# A nanobody at the helix and strand surface of ribosomal protein uS10

The surface that this nanobody (VHH) covers on uS10, a protein of the bacterial small ribosomal subunit, is formed by a helix, neighbouring strands and adjoining loops. Aliphatic side chains make up much of it, with polar and charged groups among them. All structures and effects on binding described here are computed, not measured.

Target sequence: MATKVPKKTKTSSKAKAAEEATAKLRIRVMAYESKILDLSVKQIIDTALRYDAKIQGPIPLPTEIKKYTVNRAAFVYKNAREQFEMRIHKRLIDILNPSAKVIEALTNMSLPSGVNIDVKMI

Starting nanobody: QVQLVEYGGGSVQAGGYLRLSCVASGSTSSIVIMGWYRQAPGKERELVASIFFEKYPKYADSVKGRFTISRDNAKNTVYLQMNSLKPEDTAVYYCAAKPGLGPGPDYWGQGTQVTVSS

Backbone model:
Amino acid sequence: MATKVPKKTKTSSKAKAAEEATAKLRIRVMAYESKILDLSVKQIIDTALRYDAKIQGPIPLPTEIKKYTVNRAAFVYKNAREQFEMRIHKRLIDILNPSAKVIEALTNMSLPSGVNIDVKMI
Amino acid sequence: QVQLVEYGGGSVQAGGYLRLSCVASGSTSSIVIMGWYRQAPGKERELVASIFFEKYPKYADSVKGRFTISRDNAKNTVYLQMNSLKPEDTAVYYCAAKPGLGPGPDYWGQGTQVTVSS
Repeated sequence: MATKVPKKTKTSSKAKAAEEATAKLRIRVMAYESKILDLSVKQIIDTALRYDAKIQGPIPLPTEIKKYTVNRAAFVYKNAREQFEMRIHKRLIDILNPSAKVIEALTNMSLPSGVNIDVKMI
Repeated sequence: QVQLVEYGGGSVQAGGYLRLSCVASGSTSSIVIMGWYRQAPGKERELVASIFFEKYPKYADSVKGRFTISRDNAKNTVYLQMNSLKPEDTAVYYCAAKPGLGPGPDYWGQGTQVTVSS
């Protein structure tokens, strides 16, 4: 006589997360001010660690420099030109095998204005 | 700029089912969360279900076990399978999308009516 105890299966989302044990949530944070960037990075990391997430980073990424040439009007002289540069500071944070609680916390957190975030699941 | 168009609304009797779909167009590669909200007359808009990329669904307590959200990023489409419908599910259902982190969606569809008669 062969008796099999039925296995209790958790939610399909938890089984799916177990099958993807190497899943990564990659967060790229960008801002024109490094102070705002570092504050936002700290908020993300603190939120993730509150829920026992494993984190790689923050890794500084190369600063993107955008240059603009603005011609001054005929107020002074015809050849008056000014060049401006804006620097985009970037950080990379990887959260390994994020739990549903981590995802919920990250989607509900408040970030300073002036921060651009790009999120990917790897 | 993301545009959202809902499909699949209509009228059904209690105990019935409907499947809503929402197609996103525009800058869709940046969309982190898609979901469904609903608003009944005289009530505030409430979350029904949302999904982080294709993997982490979240449901309102009132619909758990009856509704299933799924997302197909290749088609830029999110679906809401609504089973065991009740008259209290009657509302305008809005598709919503958010391209980043933080509270609340940034983009909304125009809504589709779902009516469940007793």

Residues are numbered sequentially along each chain, without an antibody numbering scheme.

At the start, the binder's CDR1 sets Val32 against target Val119 and Ile33 against target Thr107. In CDR2, Phe52, Phe53 and Tyr56 cover a patch that includes target Ile103 and Met121, and Lys58 forms a salt bridge with target Glu104. In CDR3, Leu101 meets target Ile117 and Val119, while Gly102 makes a backbone hydrogen bond with target Thr107.

All edits are in the binder. Each design is built on and compared with the best so far, called the reference.

## Ile33Val + Lys55Tyr

In this model, Ile33Val + Lys55Tyr appears to leave the binder better at binding the target. Lys55 has no steady partner, whereas Tyr55 rests against target Met121, and aromatic rings generally pair well with methionine. The shorter Val33 only grazes target Thr107. The new ring contact plausibly explains the gain, though the edits are not tested apart. Both enter the reference.

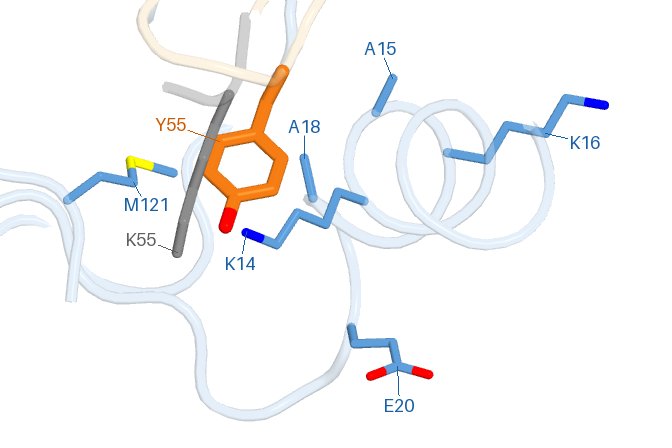
Lys55Tyr near target Met121, with the old side chain gray, the new one orange and target residues blue. Dashes in these pictures mark polar contacts in a single prediction; a bond that most other predictions lack is treated as absent in the text.

## Phe53Leu + Pro99Glu + Leu101Phe

The model suggests that Phe53Leu + Pro99Glu + Leu101Phe leaves affinity higher than before. Phe101 keeps the leucine's contacts with target Leu106, Ile117 and Val119 and also reaches Ile27, Ile44, Met109 and Leu111, apparently filling a hydrophobic pocket. Leu53 gives up target Met121, and position 99 still has no steady partner.

The pose shifts, settling Val33 against target Thr107 and giving Gly102 a backbone hydrogen bond with target Met109. Pocket filling is a likely contributor, but credit belongs to the set, and all three edits are carried forward.

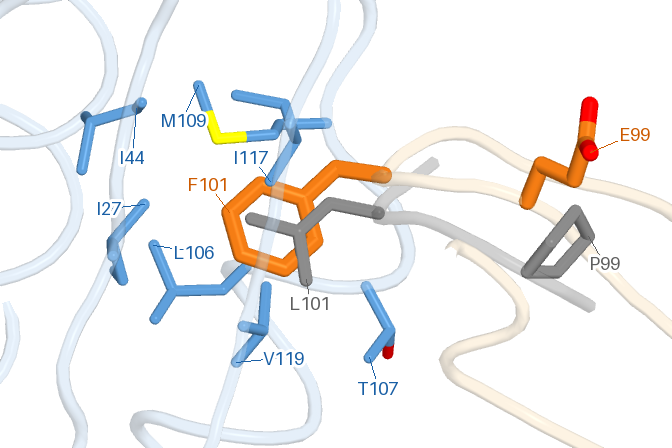
Leu101Phe and Pro99Glu, with target residues including Ile27, Ile44, Leu106 and Met109.

## Tyr55Ile + Gly100Val + Phe101Leu

Tyr55Ile + Gly100Val + Phe101Leu probably binds far more loosely than the reference, and no reliable placement is found. The edits remove the rings that meet target Met121 and the pocket. Valine also restricts the backbone where Gly100 skims target Ile117. Earlier designs bind in the model with Leu101, so that reversal is unlikely to be the whole cause. None is kept.

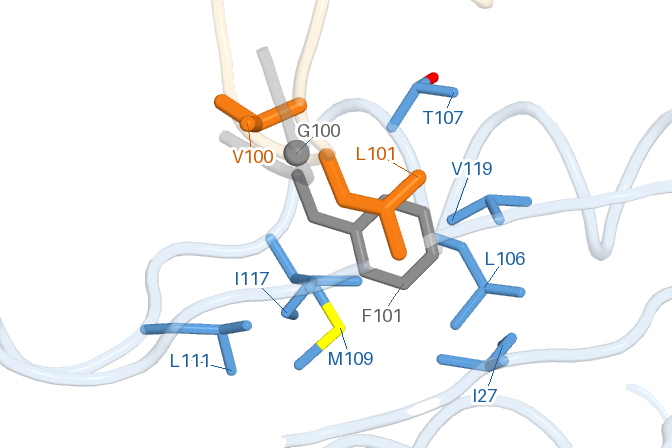
Phe101Leu and Gly100Val, with target Ile27, Leu106, Ile117 and Val119.

## Tyr56Asp + Phe101Ser

Our model suggests that Tyr56Asp + Phe101Ser severely hinders recognition, leaving the binder's position uncertain. In the reference, Tyr56 hydrogen-bonds to the backbone of target Pro98 and lies against Pro98, Ala100, Ile103 and Met121. Aspartate offers this nonpolar patch a short, charged group, while serine would leave the pocket largely empty. The reference stands.

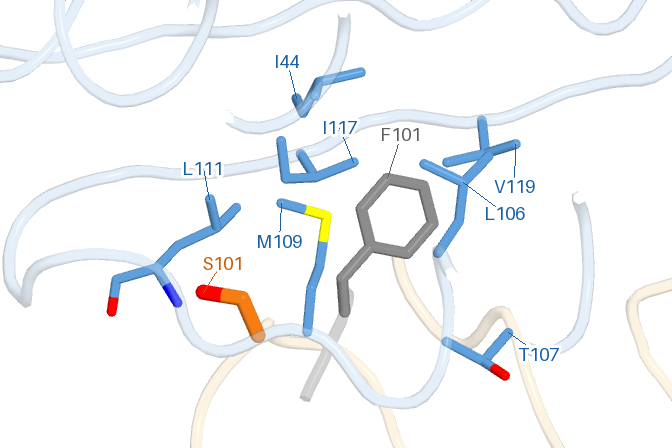
Phe101Ser laid onto the reference pose, with target Leu106, Met109, Ile117 and Val119.

## Tyr55Phe + Phe101Trp

In this model, Tyr55Phe + Phe101Trp appears to make binding much worse. Phe55 still meets target Met121. Trp101 stays in the pocket, trading target Leu111 for Thr107, while binder Val33 loses Thr107. The bulkier indole may seat the binder less well, or the tyrosine hydroxyl may matter, but these modest contact changes do not explain so large a drop. Neither edit is retained.

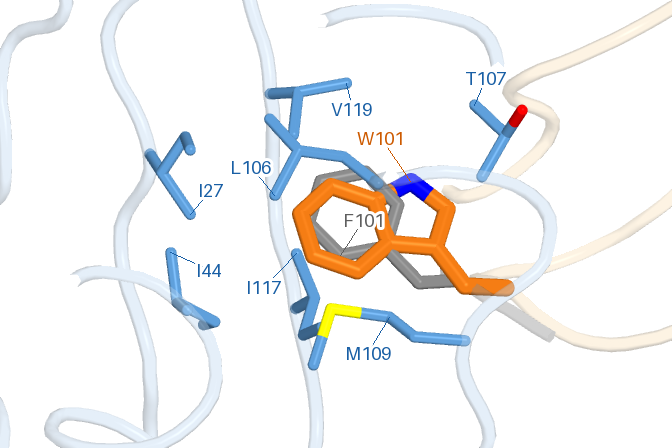
Phe101Trp among target Ile27, Ile44, Leu106, Thr107 and Val119.

## Val33Asp + Tyr56Arg

The model suggests that Val33Asp + Tyr56Arg leaves affinity far lower, with no dependable docking. Aspartate puts a charge where valine touches target Thr107, and arginine replaces the ring beside target Ala100 and Ile103. Shielding either charge from water without a partner would be costly. The reference is unchanged.

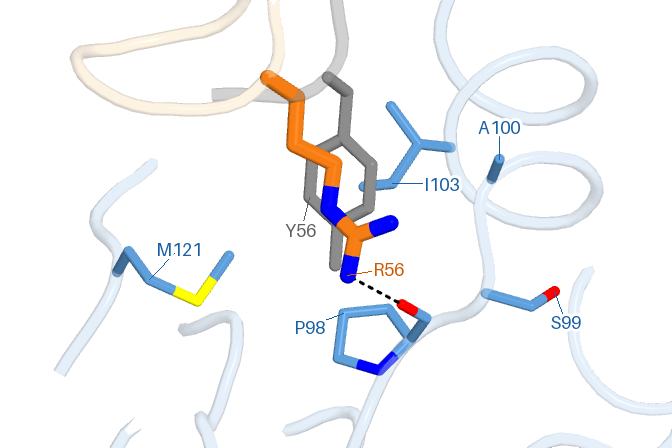
Tyr56Arg beside target Pro98, Ala100, Ile103 and Met121.

## Leu53Tyr + Tyr56Glu

Leu53Tyr + Tyr56Glu is probably much weaker than the reference, and its complex cannot be modelled with confidence. Leu53 lies along target Val119 and Lys120, a site that accommodates phenylalanine in the starting design. Suspicion therefore falls more on Glu56, which can neither replace the ring nor, when charged, donate a hydrogen bond to the target backbone. Both edits are dropped.

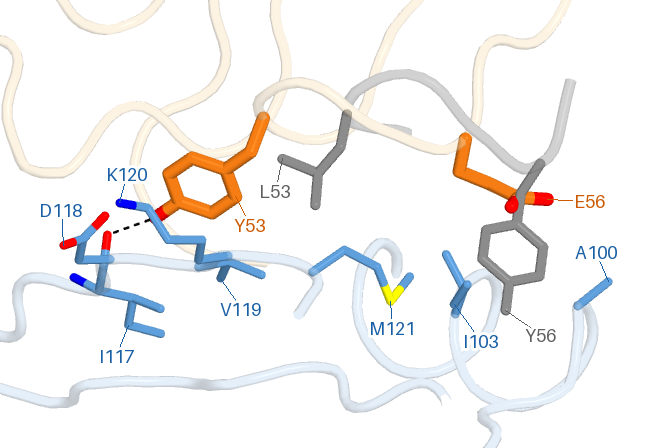
Tyr56Glu and Leu53Tyr, with target Ala100, Ile103, Val119, Lys120 and Met121.

## Val33Asp + Gly102Ser

Our model suggests that Val33Asp + Gly102Ser greatly impairs recognition, and no clear binding mode emerges. Both positions face target Thr107. Gly102 bonds to the backbones of target Thr107 and Met109, an approach that may leave little room even for serine. Asp33 again brings a charge to a close contact, so the blame cannot be divided. The reference stays.

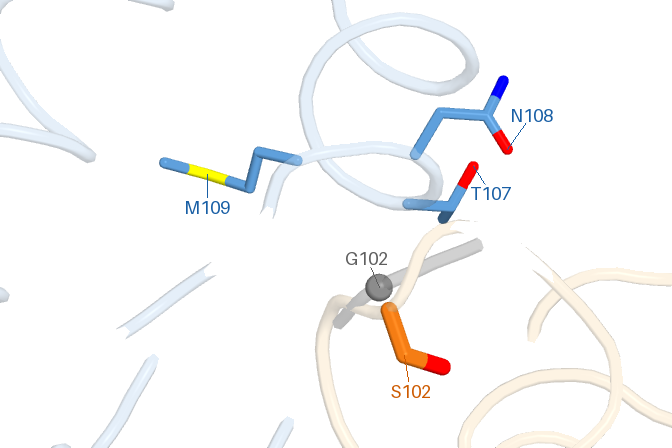
Gly102Ser next to target Thr107, Asn108 and Met109.

## Phe52Leu + Tyr55Thr

In this model, Phe52Leu + Tyr55Thr appears to bind far less well, without a trustworthy pose. In the reference, Phe52 spans target Leu25, Ile103 and Thr107, and Tyr55 covers Met121. The smaller replacements probably fall short of these surfaces, even though leucine remains hydrophobic. Neither is adopted.

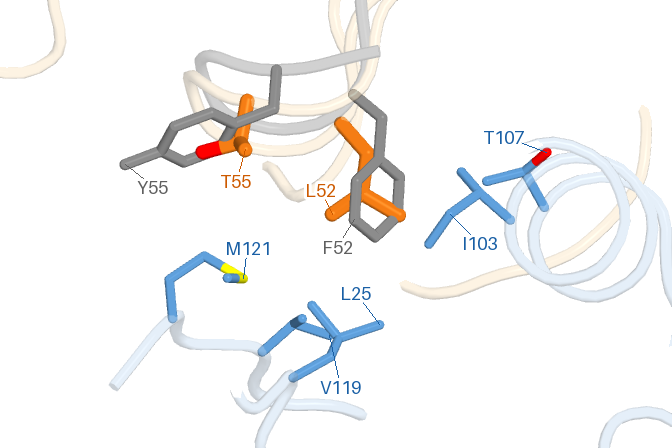
Phe52Leu and Tyr55Thr, with target Leu25, Ile103, Thr107 and Met121.

## Ser30Ile + Phe52Ile + Tyr56Trp

The model suggests that Ser30Ile + Phe52Ile + Tyr56Trp lowers affinity sharply, leaving the placement unresolved. Ser30 only brushes target Ile117, so has little contact to lose. Isoleucine removes the flat ring at 52, and tryptophan at 56 adds bulk without the hydroxyl suited to reach the backbone of target Pro98. Shape may thus matter as much as hydrophobicity. All three are discarded.

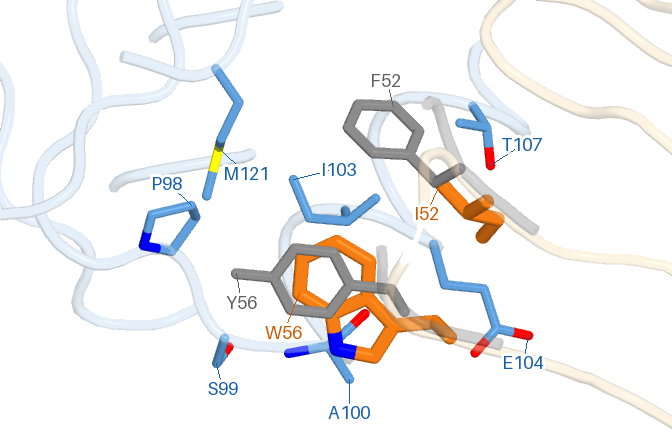
Tyr56Trp and Phe52Ile, with target Pro98, Ala100, Ile103 and Thr107.

## Gly102Ile + Pro103Phe

Gly102Ile + Pro103Phe probably binds far more weakly than the reference and yields no credible complex. Binder Pro103 skims the target from Thr107 to Ser110, beside the backbone bonds of Gly102. Two bulky side chains could crowd this close approach and alter the turn that glycine and proline support. The reference remains.

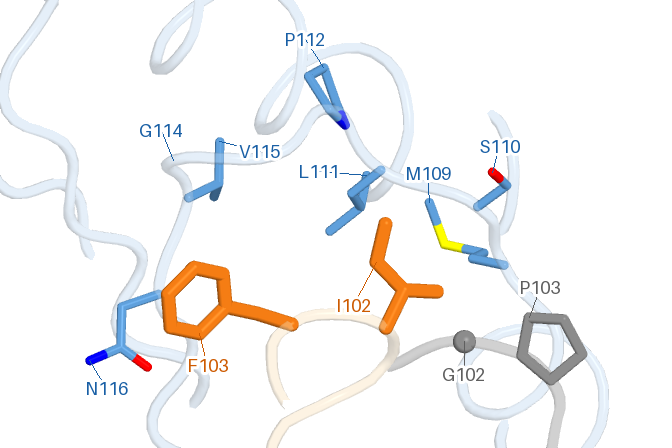
Gly102Ile and Pro103Phe near target Met109, Ser110, Leu111 and Val115.

## Tyr56Leu + Phe101Leu

Our model suggests that Tyr56Leu + Phe101Leu strongly hinders recognition. Leu56 keeps target Ala100 and Ile103 but loses Met121 and Pro98, including the hydrogen bond. Leu101 no longer reaches target Ile44 or Leu111. Binder Val33 also leaves Thr107, and Gly102 loses its bond to Met109. Leucine seems to match the nonpolar character of both sites without filling them. Neither edit is kept.

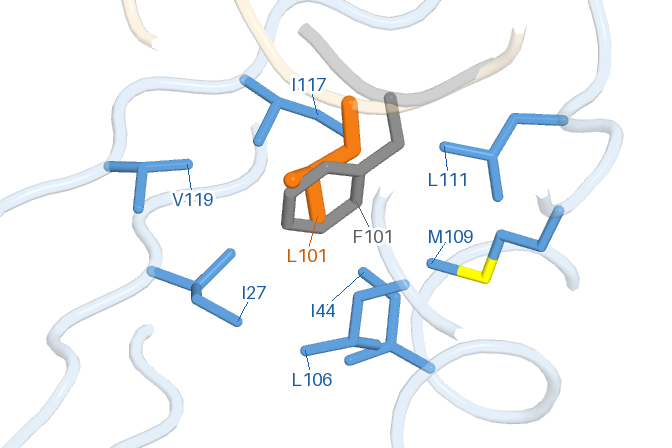
Phe101Leu with target Ile27, Ile44, Leu106, Leu111 and Val119.

## Phe101Leu + Gly102Gln

In this model, Phe101Leu + Gly102Gln appears to leave binding much poorer. Leu101 retains only target Met109, Ile117 and Val119. Gln102 loses the backbone hydrogen bonds and merely grazes target Val115. Binder Leu53 picks up Met121, but Val33 loses Thr107. Leucine reaches less of the pocket than in the preceding design, hinting that glutamine displaces the loop. The reference holds.

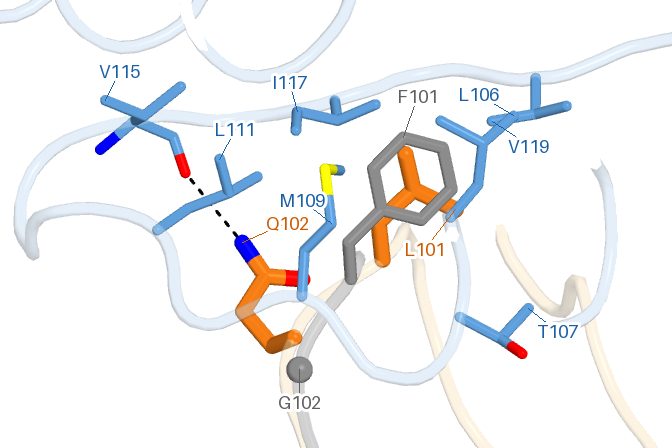
Phe101Leu and Gly102Gln, with target Thr107, Met109, Val115 and Ile117.

## Tyr56Lys + Gly100Tyr

The model suggests that Tyr56Lys + Gly100Tyr leaves affinity far below that of the reference, with no settled orientation. Lysine exchanges the ring beside target Ile103 for a flexible, charged chain. Tyrosine at 100 adds bulk next to Phe101 and could disturb its entry into the pocket. Both are set aside.

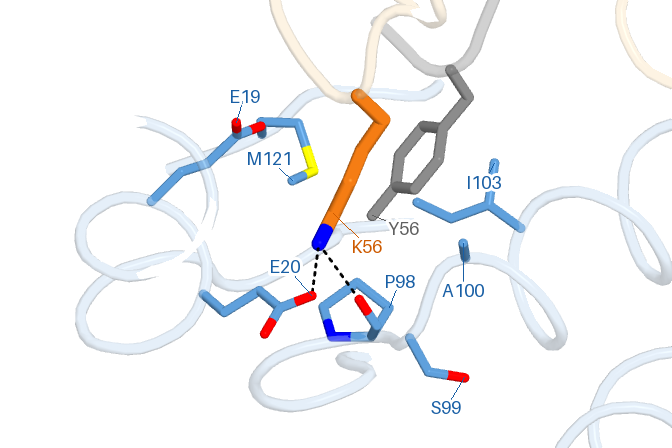
Tyr56Lys near target Pro98, Ala100, Ile103 and Met121.

## Leu53Thr + Pro103Leu

Leu53Thr + Pro103Leu is probably a much looser binder than the reference. Thr53 meets target Met121 in place of Val119 and Lys120, and binder Leu103 leans on target Asn108. Elsewhere, Val33 loses target Thr107 and Tyr56 loses its nonpolar contact with target Pro98. A shorter side chain at the strand and a less constrained CDR3 may together unseat the binder. Neither edit is carried forward.

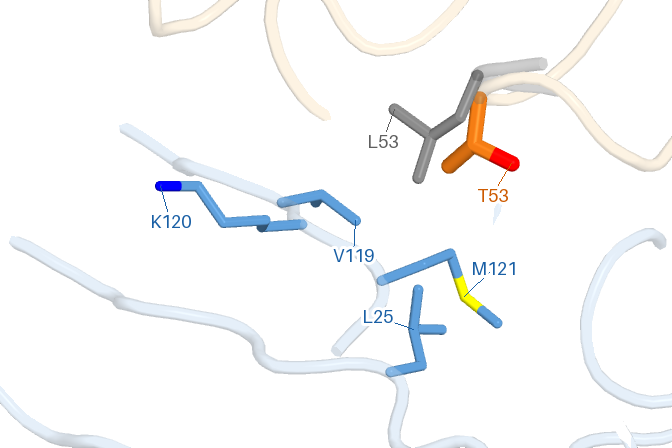
Leu53Thr with target Leu25, Val119, Lys120 and Met121.

## Val33Arg + Phe52Trp

Our model suggests that Val33Arg + Phe52Trp greatly weakens recognition. Arg33 still touches target Thr107. Trp52 keeps target Leu25 and Ile103, adds Leu106 and Val119, and hydrogen-bonds to Thr107. Binder Tyr56, however, loses its nonpolar contacts with target Pro98 and Ala100. The larger residues may gain local contact at the expense of their neighbour's fit. The reference is retained.

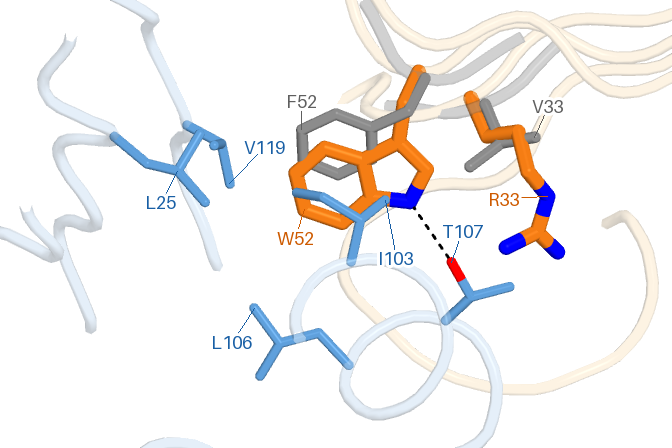
Phe52Trp and Val33Arg, with target Leu25, Ile103, Leu106 and Thr107.

## Phe101Gln + Gly102Ser

In this model, Phe101Gln + Gly102Ser appears to make binding far worse, and the docking is uncertain. Glutamine would bring a polar amide into the aliphatic pocket, while serine adds a side chain where the two backbones meet. Either could loosen the hold of CDR3, and neither is kept.

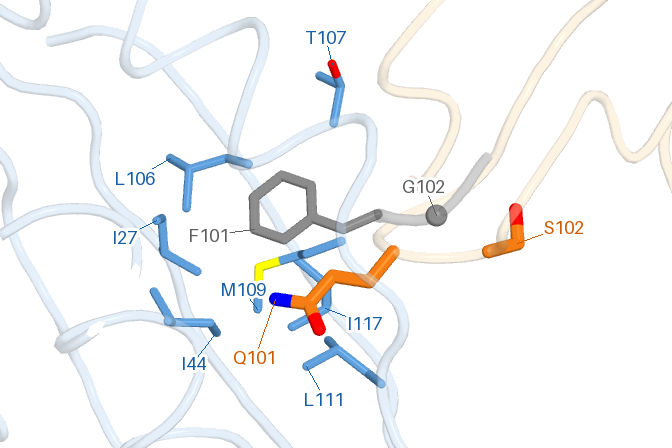
Phe101Gln and Gly102Ser laid onto the reference pose, with target Ile27, Leu106, Thr107 and Met109.

## Ser30Asn + Pro105Tyr

The model suggests that Ser30Asn + Pro105Tyr raises affinity. Asn30 lightly touches target Asp118 as well as Ile117, and position 105 has no steady target contact before or after. The larger changes lie elsewhere: binder Lys98 gains hydrogen bonds to target Asn108 and the backbone of Thr107, and Phe101 exchanges target Ile44 for Thr107. Replacing the proline may let CDR3 settle differently, although neither edit is isolated. Both enter the reference.

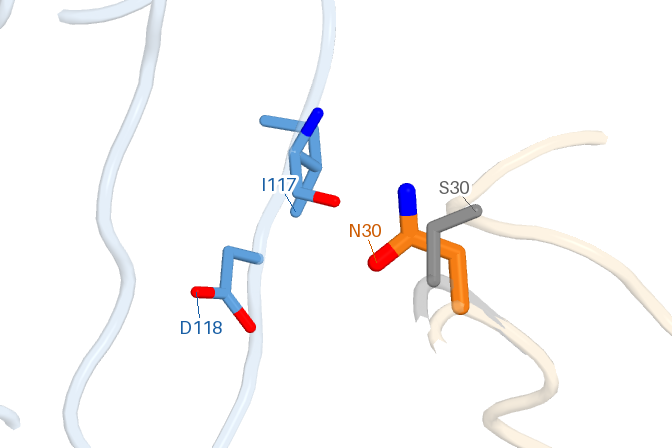
Ser30Asn beside target Ile117 and Asp118.

## The resulting design

The best design carries Ser30Asn + Ile33Val + Phe53Leu + Lys55Tyr + Pro99Glu + Leu101Phe + Pro105Tyr. It is predicted to bind far better than the starting nanobody, with a confidently modelled interface.

Final nanobody: QVQLVEYGGGSVQAGGYLRLSCVASGSTSNIVVMGWYRQAPGKERELVASIFLEYYPKYADSVKGRFTISRDNAKNTVYLQMNSLKPEDTAVYYCAAKEGFGPGYDYWGQGTQVTVSS

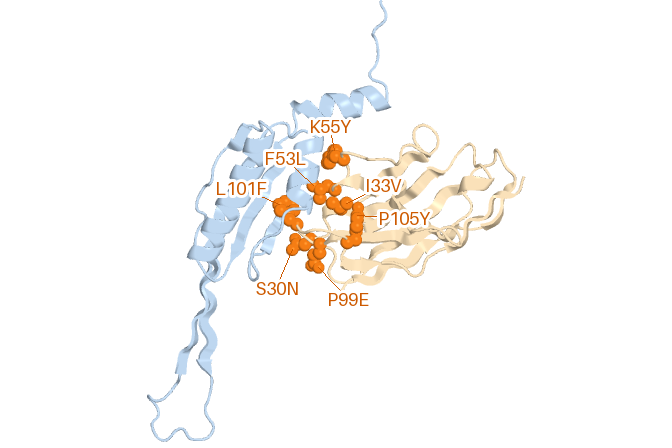
The whole final complex, with the target pale blue, the binder pale orange and side chains that differ from the start as orange spheres.

## What this target wants from a binder

The predictions favor well-fitted aromatic rings on the nonpolar patches of uS10. Binder Phe101 fills the pocket lined by target Ile27, Leu106, Met109, Leu111, Ile117 and Val119. Phe52 covers target Leu25 and Ile103, Tyr55 meets Met121, and Tyr56 combines nonpolar contact with a hydrogen bond to the backbone of Pro98. Aliphatic residues at binder positions 32, 33 and 53 complete the cover over target Val119, Thr107 and Lys120.

The favored polar contacts lie along the helix and the loop after it. Binder Gly102, followed by Pro103, pairs with the backbones of target Thr107 and Met109. Binder Lys98 bonds to target Thr107 and Asn108, and Lys58 to Glu104. Positions without steady contact, such as 99 and 105, can change in designs predicted to improve.

The predictions disfavor charges at binder positions 33 and 56, smaller or polar residues at 101, aliphatic replacements at 52 and 56, tryptophan at 52, 56 or 101, and replacement of Gly100, Gly102 or Pro103. Because every design combines edits, these preferences are inferences, best supported at 56, 101 and 102, where varied replacements all accompany large predicted losses against the reference.